# Reading a nanobody interface on heat shock protein 15

An aspartate on a helix of heat shock protein 15 from Reinekea carries a negative charge at one edge of our binding site. Nearby, strands present hydrophobic side chains, and a loop offers a lysine.

Target sequence: MSAKTEAKDDIRLDKWLWAARFFKTRVQAKAAVESNKVHYNKARAKPSRSVEMGAILRLQIGSEEKTIVVTQVHGHRRGAPEAHAMYLETDASVVKRQENAEQRKTMNLTSHAPDHRPNKKERRDLIRVKSNMNDS

Starting nanobody: QVQLQESGGGLVQAGGSLRLSCAASGNISNIAYMGWYRQAPGKEREFVAGIVDSRPHYADSVKGRFTISRDNAKNTVYLQMNSLKPEDTAVYYCAATDDVTLESYWGQGTQVTVSS

The two are predicted to dock like this:
């Protein structure tokens, strides 16, 4: 009973990220913050940073980057609709993610093997595309 | 450095209306988010309404009664509060977030008091 007064102002960044469902576990959220994949406002942050309403977060999650504004601060992990109510993603962030995803698709098709090992057919298709470019 | 200045608070009877304004000034790059929060005595600060770019978002307790809008040319956000209730009594704070500099700012707050 005595600790309830600190909960809102003391919600740790790693707990908030987990509650907002950016990461499946607190350990993953903590690791992301420690590896500089999370910026709190304009600065790198520690996992223990207290989260404030109106803060802007830049998150690197795998190959995607998101910029969000915190609207609710609590540490309760619930379903996806409740988690999405905790923040708002900027339009610029959505556009940038789409552009980065298309760049990765283009680089994968022209430069490197896909995420899975290509089979014989996919290799022939890649070779055929390169031959056509040379013939033109 | 960005400063936020709220205005439009005051005393009003239940059922009445008030319009809050908040102007951002200073070294602005791109304010992607502006929002309103409130804190009643003895309670935690809570989200009221926010606008990301041009998309408004409301807390359930104010939907249908409050309207948020912004004038991007003036970096100003407005909160039209209709059908006010005594439980809307609080200090209302403006917040803004610049998504280029990755900074957030808060105003000093404006008091709204709704008498029964």
């Amino acid at each position: 009973m005595s600790a309830k007064t600190e909960a809102k102002d003391d919600i740790r960044l790693d707990k908030w990220l987990w509650a907002a469902r950016f990461f499946k576990t607190r350990v993953q959220a903590k690791a992301a913050v420690e590896s500089n994949k999370v910026h709190y406002n304009k600065a790198r942050a520690k996992p223990s940073r207290s989260v404030e309403m109106g803060a802007i977060l830049r998150l690197q999650i795998g190959s995607e980057e998101k910029t969000i504004v915190v609207t609710q601060v609590h540490g309760h992990r619930r379903g996806a609709p409740e988690a999405h109510a905790m923040y708002l993603e900027t339009d610029a962030s959505v556009v940038k993610r789409q552009e980065n995803a298309e760049q990765r698709k283009t680089m994968n098709l022209t430069s490197h093997a896909p995420d899975h090992r290509p089979n014989k057919k996919e290799r022939r298709d890649l070779i055929r595309v390169k031959s056509n470019m040379n013939d033109s | 450095q960005v400063q936020l200045q709220e205005s439009g608070g005051g005393l009003v009877q239940a059922g009445g209306s008030l319009r809050l304004s908040c102007a951002a000034s200073g070294n602005i790059s791109n304010i992607a988010y502006m929002g309103w929060y409130r804190q009643a005595p003895g309670k935690e600060r809570e989200f009221v309404a926010g606008i990301v770019d041009s998309r408004p978002h409301y807390a359930d307790s104010v939907k249908g009664r409050f309207t948020i809008s912004r004038d991007n040319a003036k970096n100003t956000v407005y909160l039209q509060m209709n059908s006010l209730k005594p439980e809307d009594t609080a200090v209302y704070y403006c917040a803004a977030t610049d998504d280029v500099t990755l900074e957030s700012y808060w105003g000093q707050g404006t008091q709204v008091t709704v008498s029964s």

Every structure and outcome here is a computational estimate, and nothing has been measured. Numbering runs sequentially along each chain, without an antibody scheme. Each variant is made from the running best and compared with it.

## 1. D99L

The binder's D99, in CDR3, only grazes target I56, T67, T90 and A92. What is your call on leucine: keep or cut?

Cut; predicted binding worsens. L99 settles against target I56 and T90, but binder A32, T97 and W106 lose contacts. The added hydrophobic contact apparently fails to repay that disturbance.

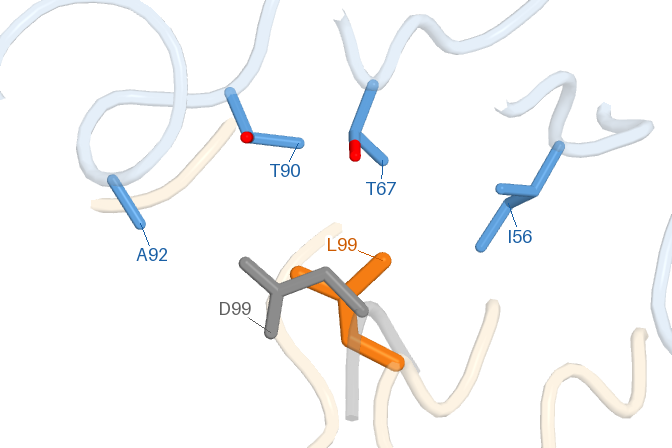
D99L beside target I56, T67, T90 and A92, with the old side chain gray, the new one orange and target residues blue. Each close-up shows one of several predicted models, with close polar atoms joined by dashes; only those that persist from model to model count as bonds in the text.

## 2. D99T/E103D

Alongside the loosely engaged D99, the binder's E103 rests against target K42 and forms a salt bridge with it. What verdict would you give D99T/E103D?

Unfavourable; modelled binding goes down. T99 meets target I56, while D103 keeps the bridge but loses the packing. Binder A32 and T97 again lose contacts, so both D99 replacements may unsettle their surroundings, though E103D could share the blame.

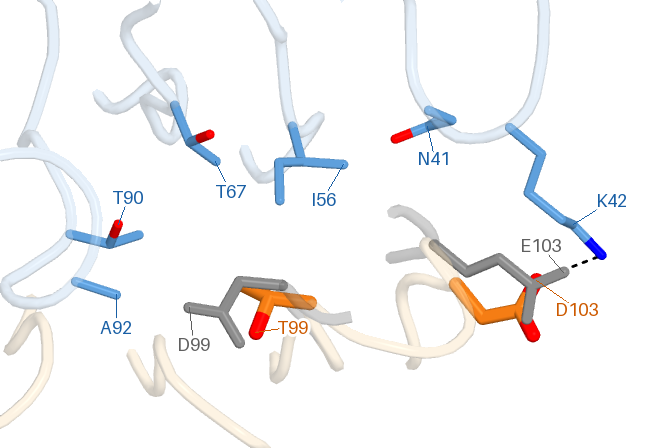
D99T/E103D near target K42, I56 and T90.

## 3. Y33L

In CDR1, the binder's Y33 lies against target V69 and L88. Is leucine bad news here?

No, predicted binding rises, and Y33L enters the running best. L33 retains only target L88, and binder D53, R55 and T97 lose hydrogen bonds to the target backbone. However, binder D99 now touches and hydrogen-bonds to target T90. A smaller side chain may let the loops seat better.

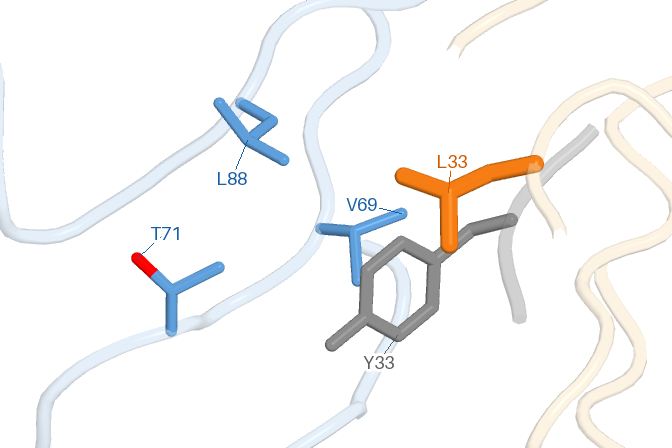
Y33L facing target V69, T71 and L88.

## 4. S54F/L102Y

The binder's S54, in CDR2, has no lasting contact, whereas its CDR3 residue L102 nestles among target N41, K42, I56 and R58. Would you keep S54F/L102Y?

Cut it; predicted binding is far worse, and no reliable placement emerges. Tyrosine may crowd the space that leucine fills, but we cannot separate its effect from that of S54F.

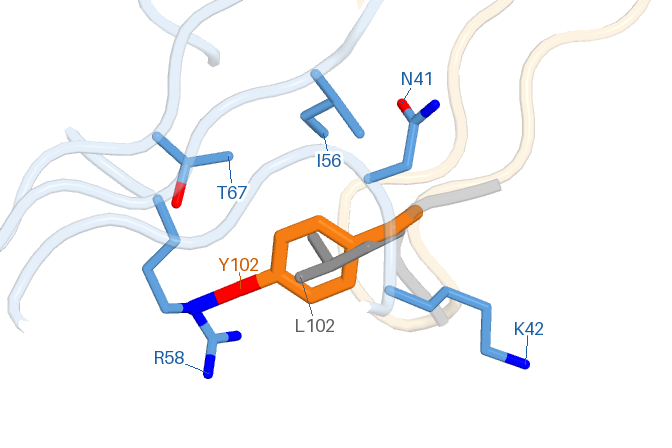
L102Y amid target N41, K42, I56 and R58.

## 5. R55H

The binder's R55, in CDR2, forms a salt bridge with target D91. How would you judge histidine?

Neutral; computed binding is about level, so R55 stays. The shorter, mostly uncharged H55 makes no persistent contact. Losing the bridge costs little, perhaps because water competes well for these charges.

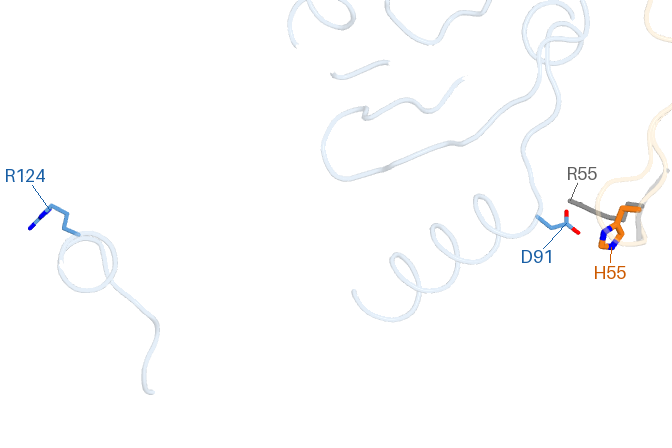
R55H with target D91 and R124.

## 6. H57I/T97L

The binder's H57, in CDR2, touches target L88, and its T97, in CDR3, touches I56 and V69. Does H57I/T97L spell trouble?

No, predicted binding improves, and both mutations are carried forward. The nanobody repositions, with I57 meeting target T71 and L97 meeting I56. Binder F47 trades target T71 for M53 and G54, and binder V52 gains V69, while binder L33 and Y37 lose contacts. Hydrophobic side chains plausibly suit this surface, but neither mutation earns the credit alone.

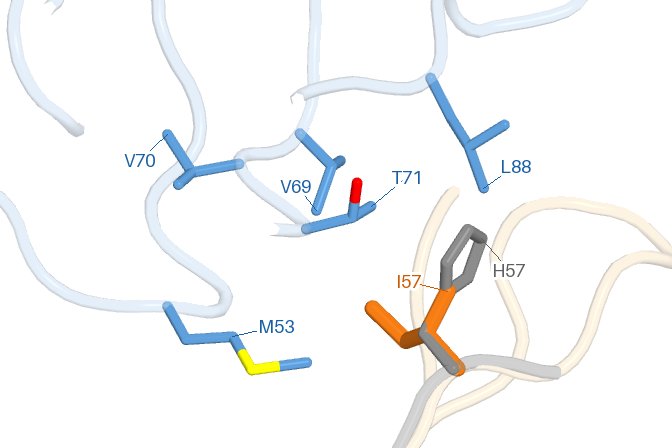
H57I near target M53, V69, T71 and L88, with the old binder laid onto the new pose.

## 7. R55M/I57N

The binder's R55 now touches target L88, hydrogen-bonds to the E89 backbone and pairs with D91, while its I57 contacts T71. Keep or cut R55M/I57N?

Cut; modelled binding falls steeply, with no trustworthy arrangement of the complex. Since R55H was tolerated earlier, suspicion leans toward the polar asparagine beside a largely hydrophobic patch. The pairing leaves that unproven.

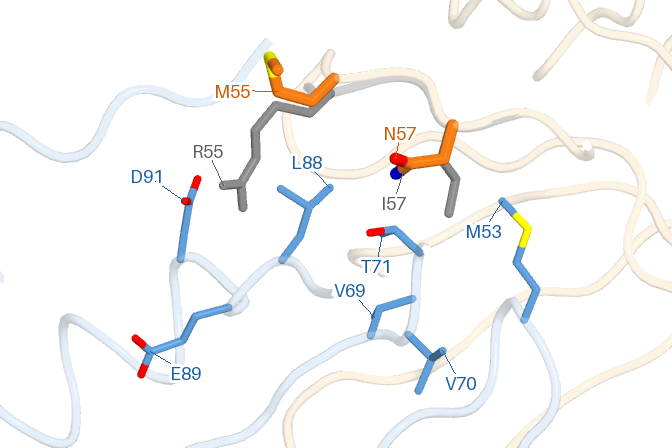
R55M/I57N near target T71, L88, E89 and D91, with the variant laid onto the earlier design's pose.

## 8. I28T/L33Y

In the binder's CDR1, I28 makes no regular contact, and L33 now just brushes target G54 and V69. What is your verdict on I28T/L33Y?

Strongly unfavourable; predicted binding drops sharply. T28 remains disengaged, Y33 presses against target V69, and binder V52 gains T90. Those contacts do not explain the fall. It agrees with the earlier preference for leucine over tyrosine, although I28T might also disturb the loop.

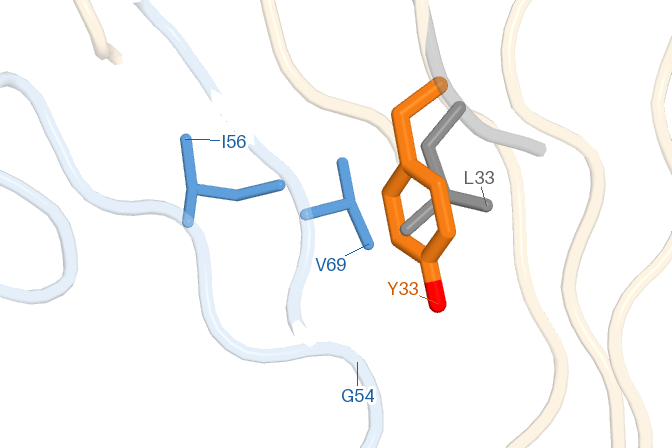
L33Y opposite target G54, I56 and V69.

## 9. R55P/T101R

The binder's R55 engages target L88, E89 and D91, while its T101, in CDR3, skims K42. Is R55P/T101R bad news?

Yes, predicted binding suffers badly, and the binder's position becomes uncertain. Proline could distort CDR2, and arginine could be repelled by target K42. Either might be responsible.

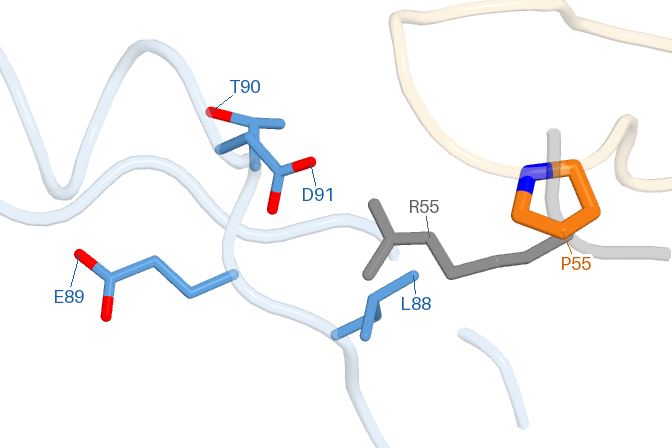
R55P beside target L88, E89, T90 and D91.

## 10. D53Y/L102Y

The binder's D53, in CDR2, touches target D91 and hydrogen-bonds to its backbone despite their matching charges. Binder L102 still sits among target N41, K42, I56 and R58. Should we keep D53Y/L102Y?

No; computed binding is much worse, without a dependable model of the complex. L102Y has now accompanied two such collapses, which suggests crowding, though it always comes with another bulky mutation.

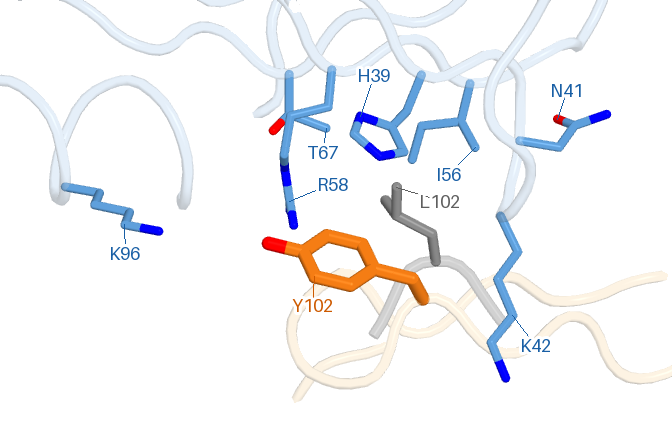
L102Y among target N41, K42, I56 and R58, with the variant laid onto the earlier design's pose.

## 11. R55A/L97M

The binder's R55 reaches target L88, E89 and D91, and its L97 leans on I56. Where does R55A/L97M land?

It is neutral; predicted binding hardly moves, and the running best stands. A55 merely grazes target L88, while M97 preserves the I56 contact. The arginine again looks dispensable, unless methionine hides a loss.

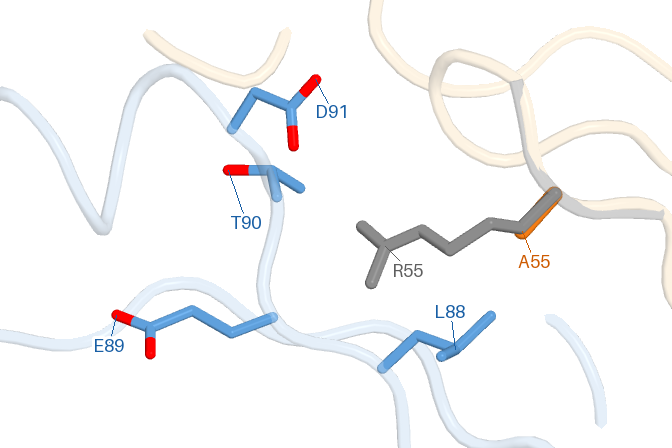
R55A facing target L88, E89 and D91.

## 12. Y58N/L102F

The binder's Y58, in CDR2, lightly touches target M53, and its L102 fits against N41, K42, I56 and R58. Does Y58N/L102F hurt?

Yes, modelled binding declines. N58 still brushes target M53, while F102 exchanges N41 for T67. Binder D99 and V100 lose the backbone hydrogen bonds they had been making to target R58. The ring may push CDR3 off that strand, though Y58N could contribute.

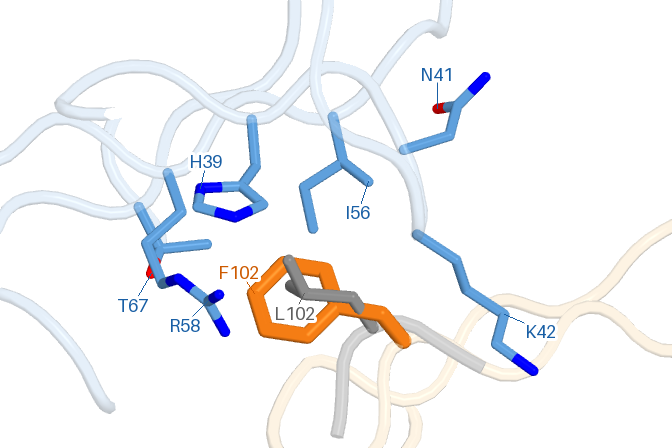
L102F near target K42, I56, R58 and T67.

## 13. I57F/L97S

The binder's I57 contacts target T71, and its L97 contacts I56. What is your call on I57F/L97S?

Keep; predicted binding improves, giving a new running best. F57 spreads across target M53, G54, V69 and T71, and S97 still reaches I56. Binder L33 firms up against target V69, binder V52 gains T90, and framework residue Y37 hydrogen-bonds to the target's M53 backbone. The broad ring is an attractive explanation, but the small serine may also help the surfaces close.

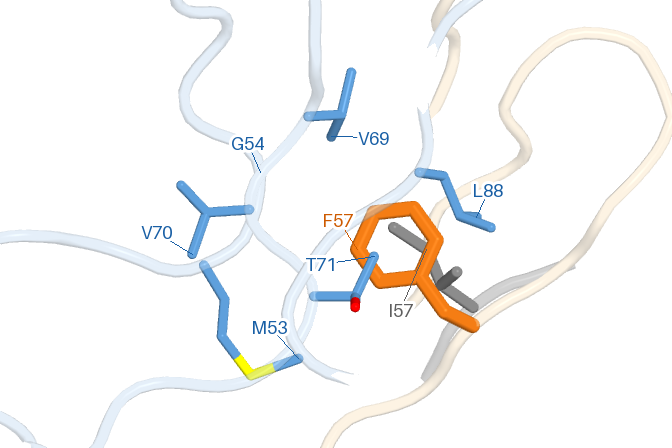
I57F against target M53, G54, V69 and T71.

## 14. D53E/T101D

The binder's D53 touches target D91 and bonds to its backbone, while its T101 skims K42. How would you rate D53E/T101D?

Neutral; computed binding is essentially flat, and neither mutation is adopted. E53 reproduces the aspartate's contacts, including the nearby negative charge. D101 stays at the fringe of target K42, so opposite charges do not guarantee a salt bridge.

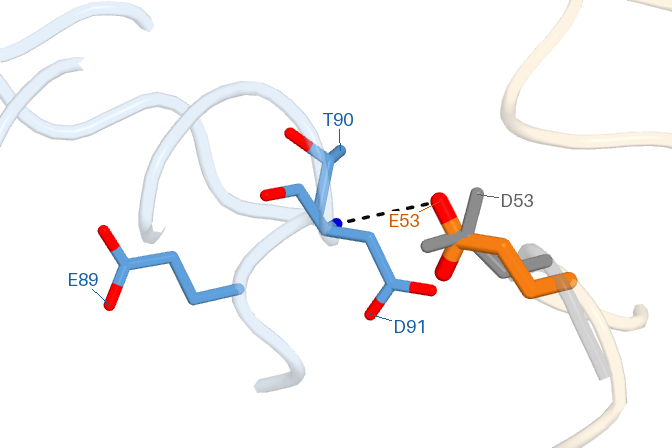
D53E beside target E89, T90 and D91.

## 15. D53S/F57E

The binder's D53 holds the backbone of target D91, and its F57 covers M53, G54, V69 and T71. Is D53S/F57E bad news?

Yes, predicted binding weakens. The nanobody moves, leaving S53 in faint contact with target D91 and E57 against L88. Binder Y37 switches its hydrogen bond to the target's V70 backbone, and binder F47 and V52 lose packing. A charge probably suits the patch under the ring poorly, but the lost D91 hydrogen bond may matter too.

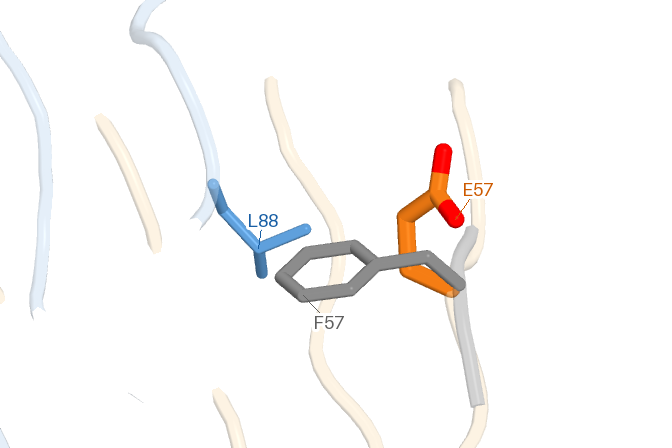
F57E with target L88, the old binder laid onto the new pose.

## 16. L33H

The binder's L33 rests against target V69. Would you keep histidine, cut it or shrug?

Shrug; predicted binding is about the same, and leucine remains. H33 retains target V69, adds G54 and hydrogen-bonds to the G54 backbone. The cost of stripping water from a polar ring may offset that bond.

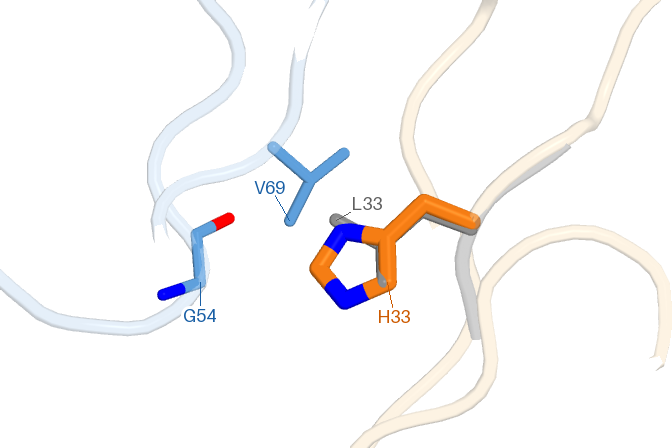
L33H next to target G54 and V69.

## 17. D99N

The binder's D99 touches and hydrogen-bonds to target T90, while its backbone bonds to R58. What verdict does asparagine get?

Neutral; modelled binding holds steady, so D99 stays. N99 preserves all these interactions, suggesting that hydrogen bonding matters more here than charge.

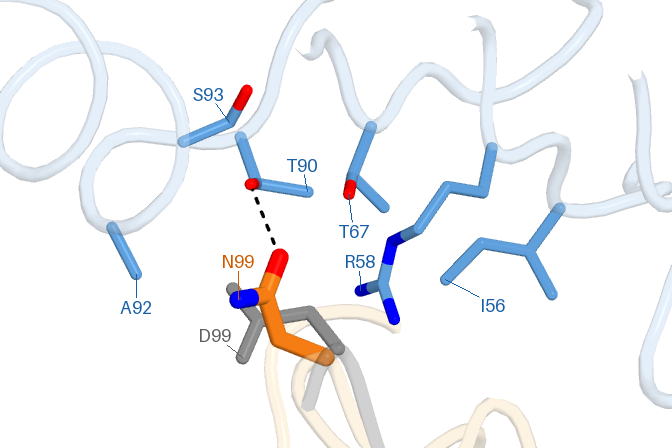
D99N near target I56, R58 and T90.

## 18. D99E/V100I

The binder's D99 and V100 use their backbones to hydrogen-bond to target R58, and D99 also engages T90. Does D99E/V100I do harm?

No, predicted binding is little changed, and the running best is retained. E99 and I100 keep the same contacts. Backbone bonds can survive modest side-chain changes, and glutamate apparently still reaches target T90.

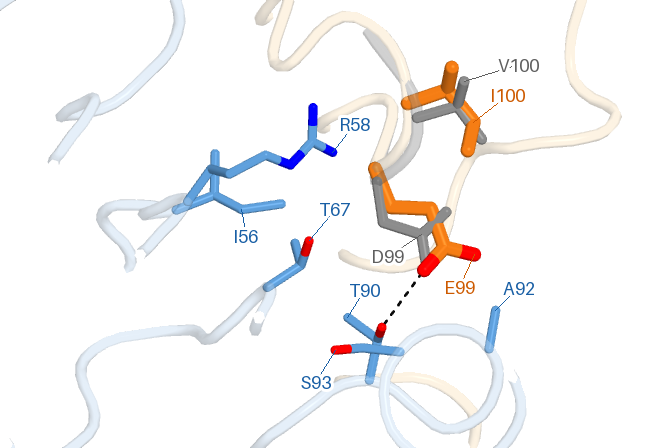
D99E/V100I beside target R58, T67 and T90.

## What this target wants

The best design is variant 13, which carries Y33L/H57F/T97S relative to the start. Its predicted binding is far better, and its interface is modelled with confidence.

Final nanobody: QVQLQESGGGLVQAGGSLRLSCAASGNISNIALMGWYRQAPGKEREFVAGIVDSRPFYADSVKGRFTISRDNAKNTVYLQMNSLKPEDTAVYYCAASDDVTLESYWGQGTQVTVSS

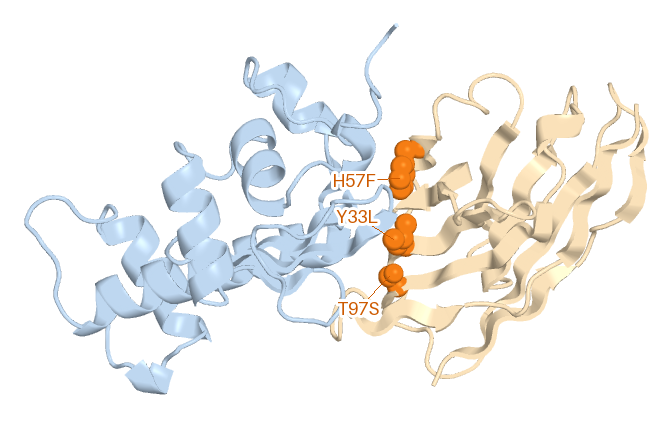
The final complex, with the target pale blue, the binder pale orange and side chains that differ from the start as orange spheres.

The predictions favor hydrophobic coverage of target M53, G54, V69 and T71, supplied by binder F57 with support from F47 and V52. Beside these, binder position 33 suits leucine or histidine. Position 97 reaches target I56 with several side chains, and serine works alongside F57.

In the binder's CDR3, they favor leucine at 102, backbone bonds from 99 and 100 to target R58, and aspartate, asparagine or glutamate at 99 to reach target T90. Binder E103 pairs with target K42. Aspartate or glutamate at binder position 53 holds the D91 backbone, while the salt bridge from binder R55 appears optional.

The predictions argue against tyrosine at binder position 33 and, in the starting design, leucine at 99. They also discourage aromatic rings at 102, asparagine or glutamate at 57, and R55P combined with T101R, although these warnings all rest on paired mutations.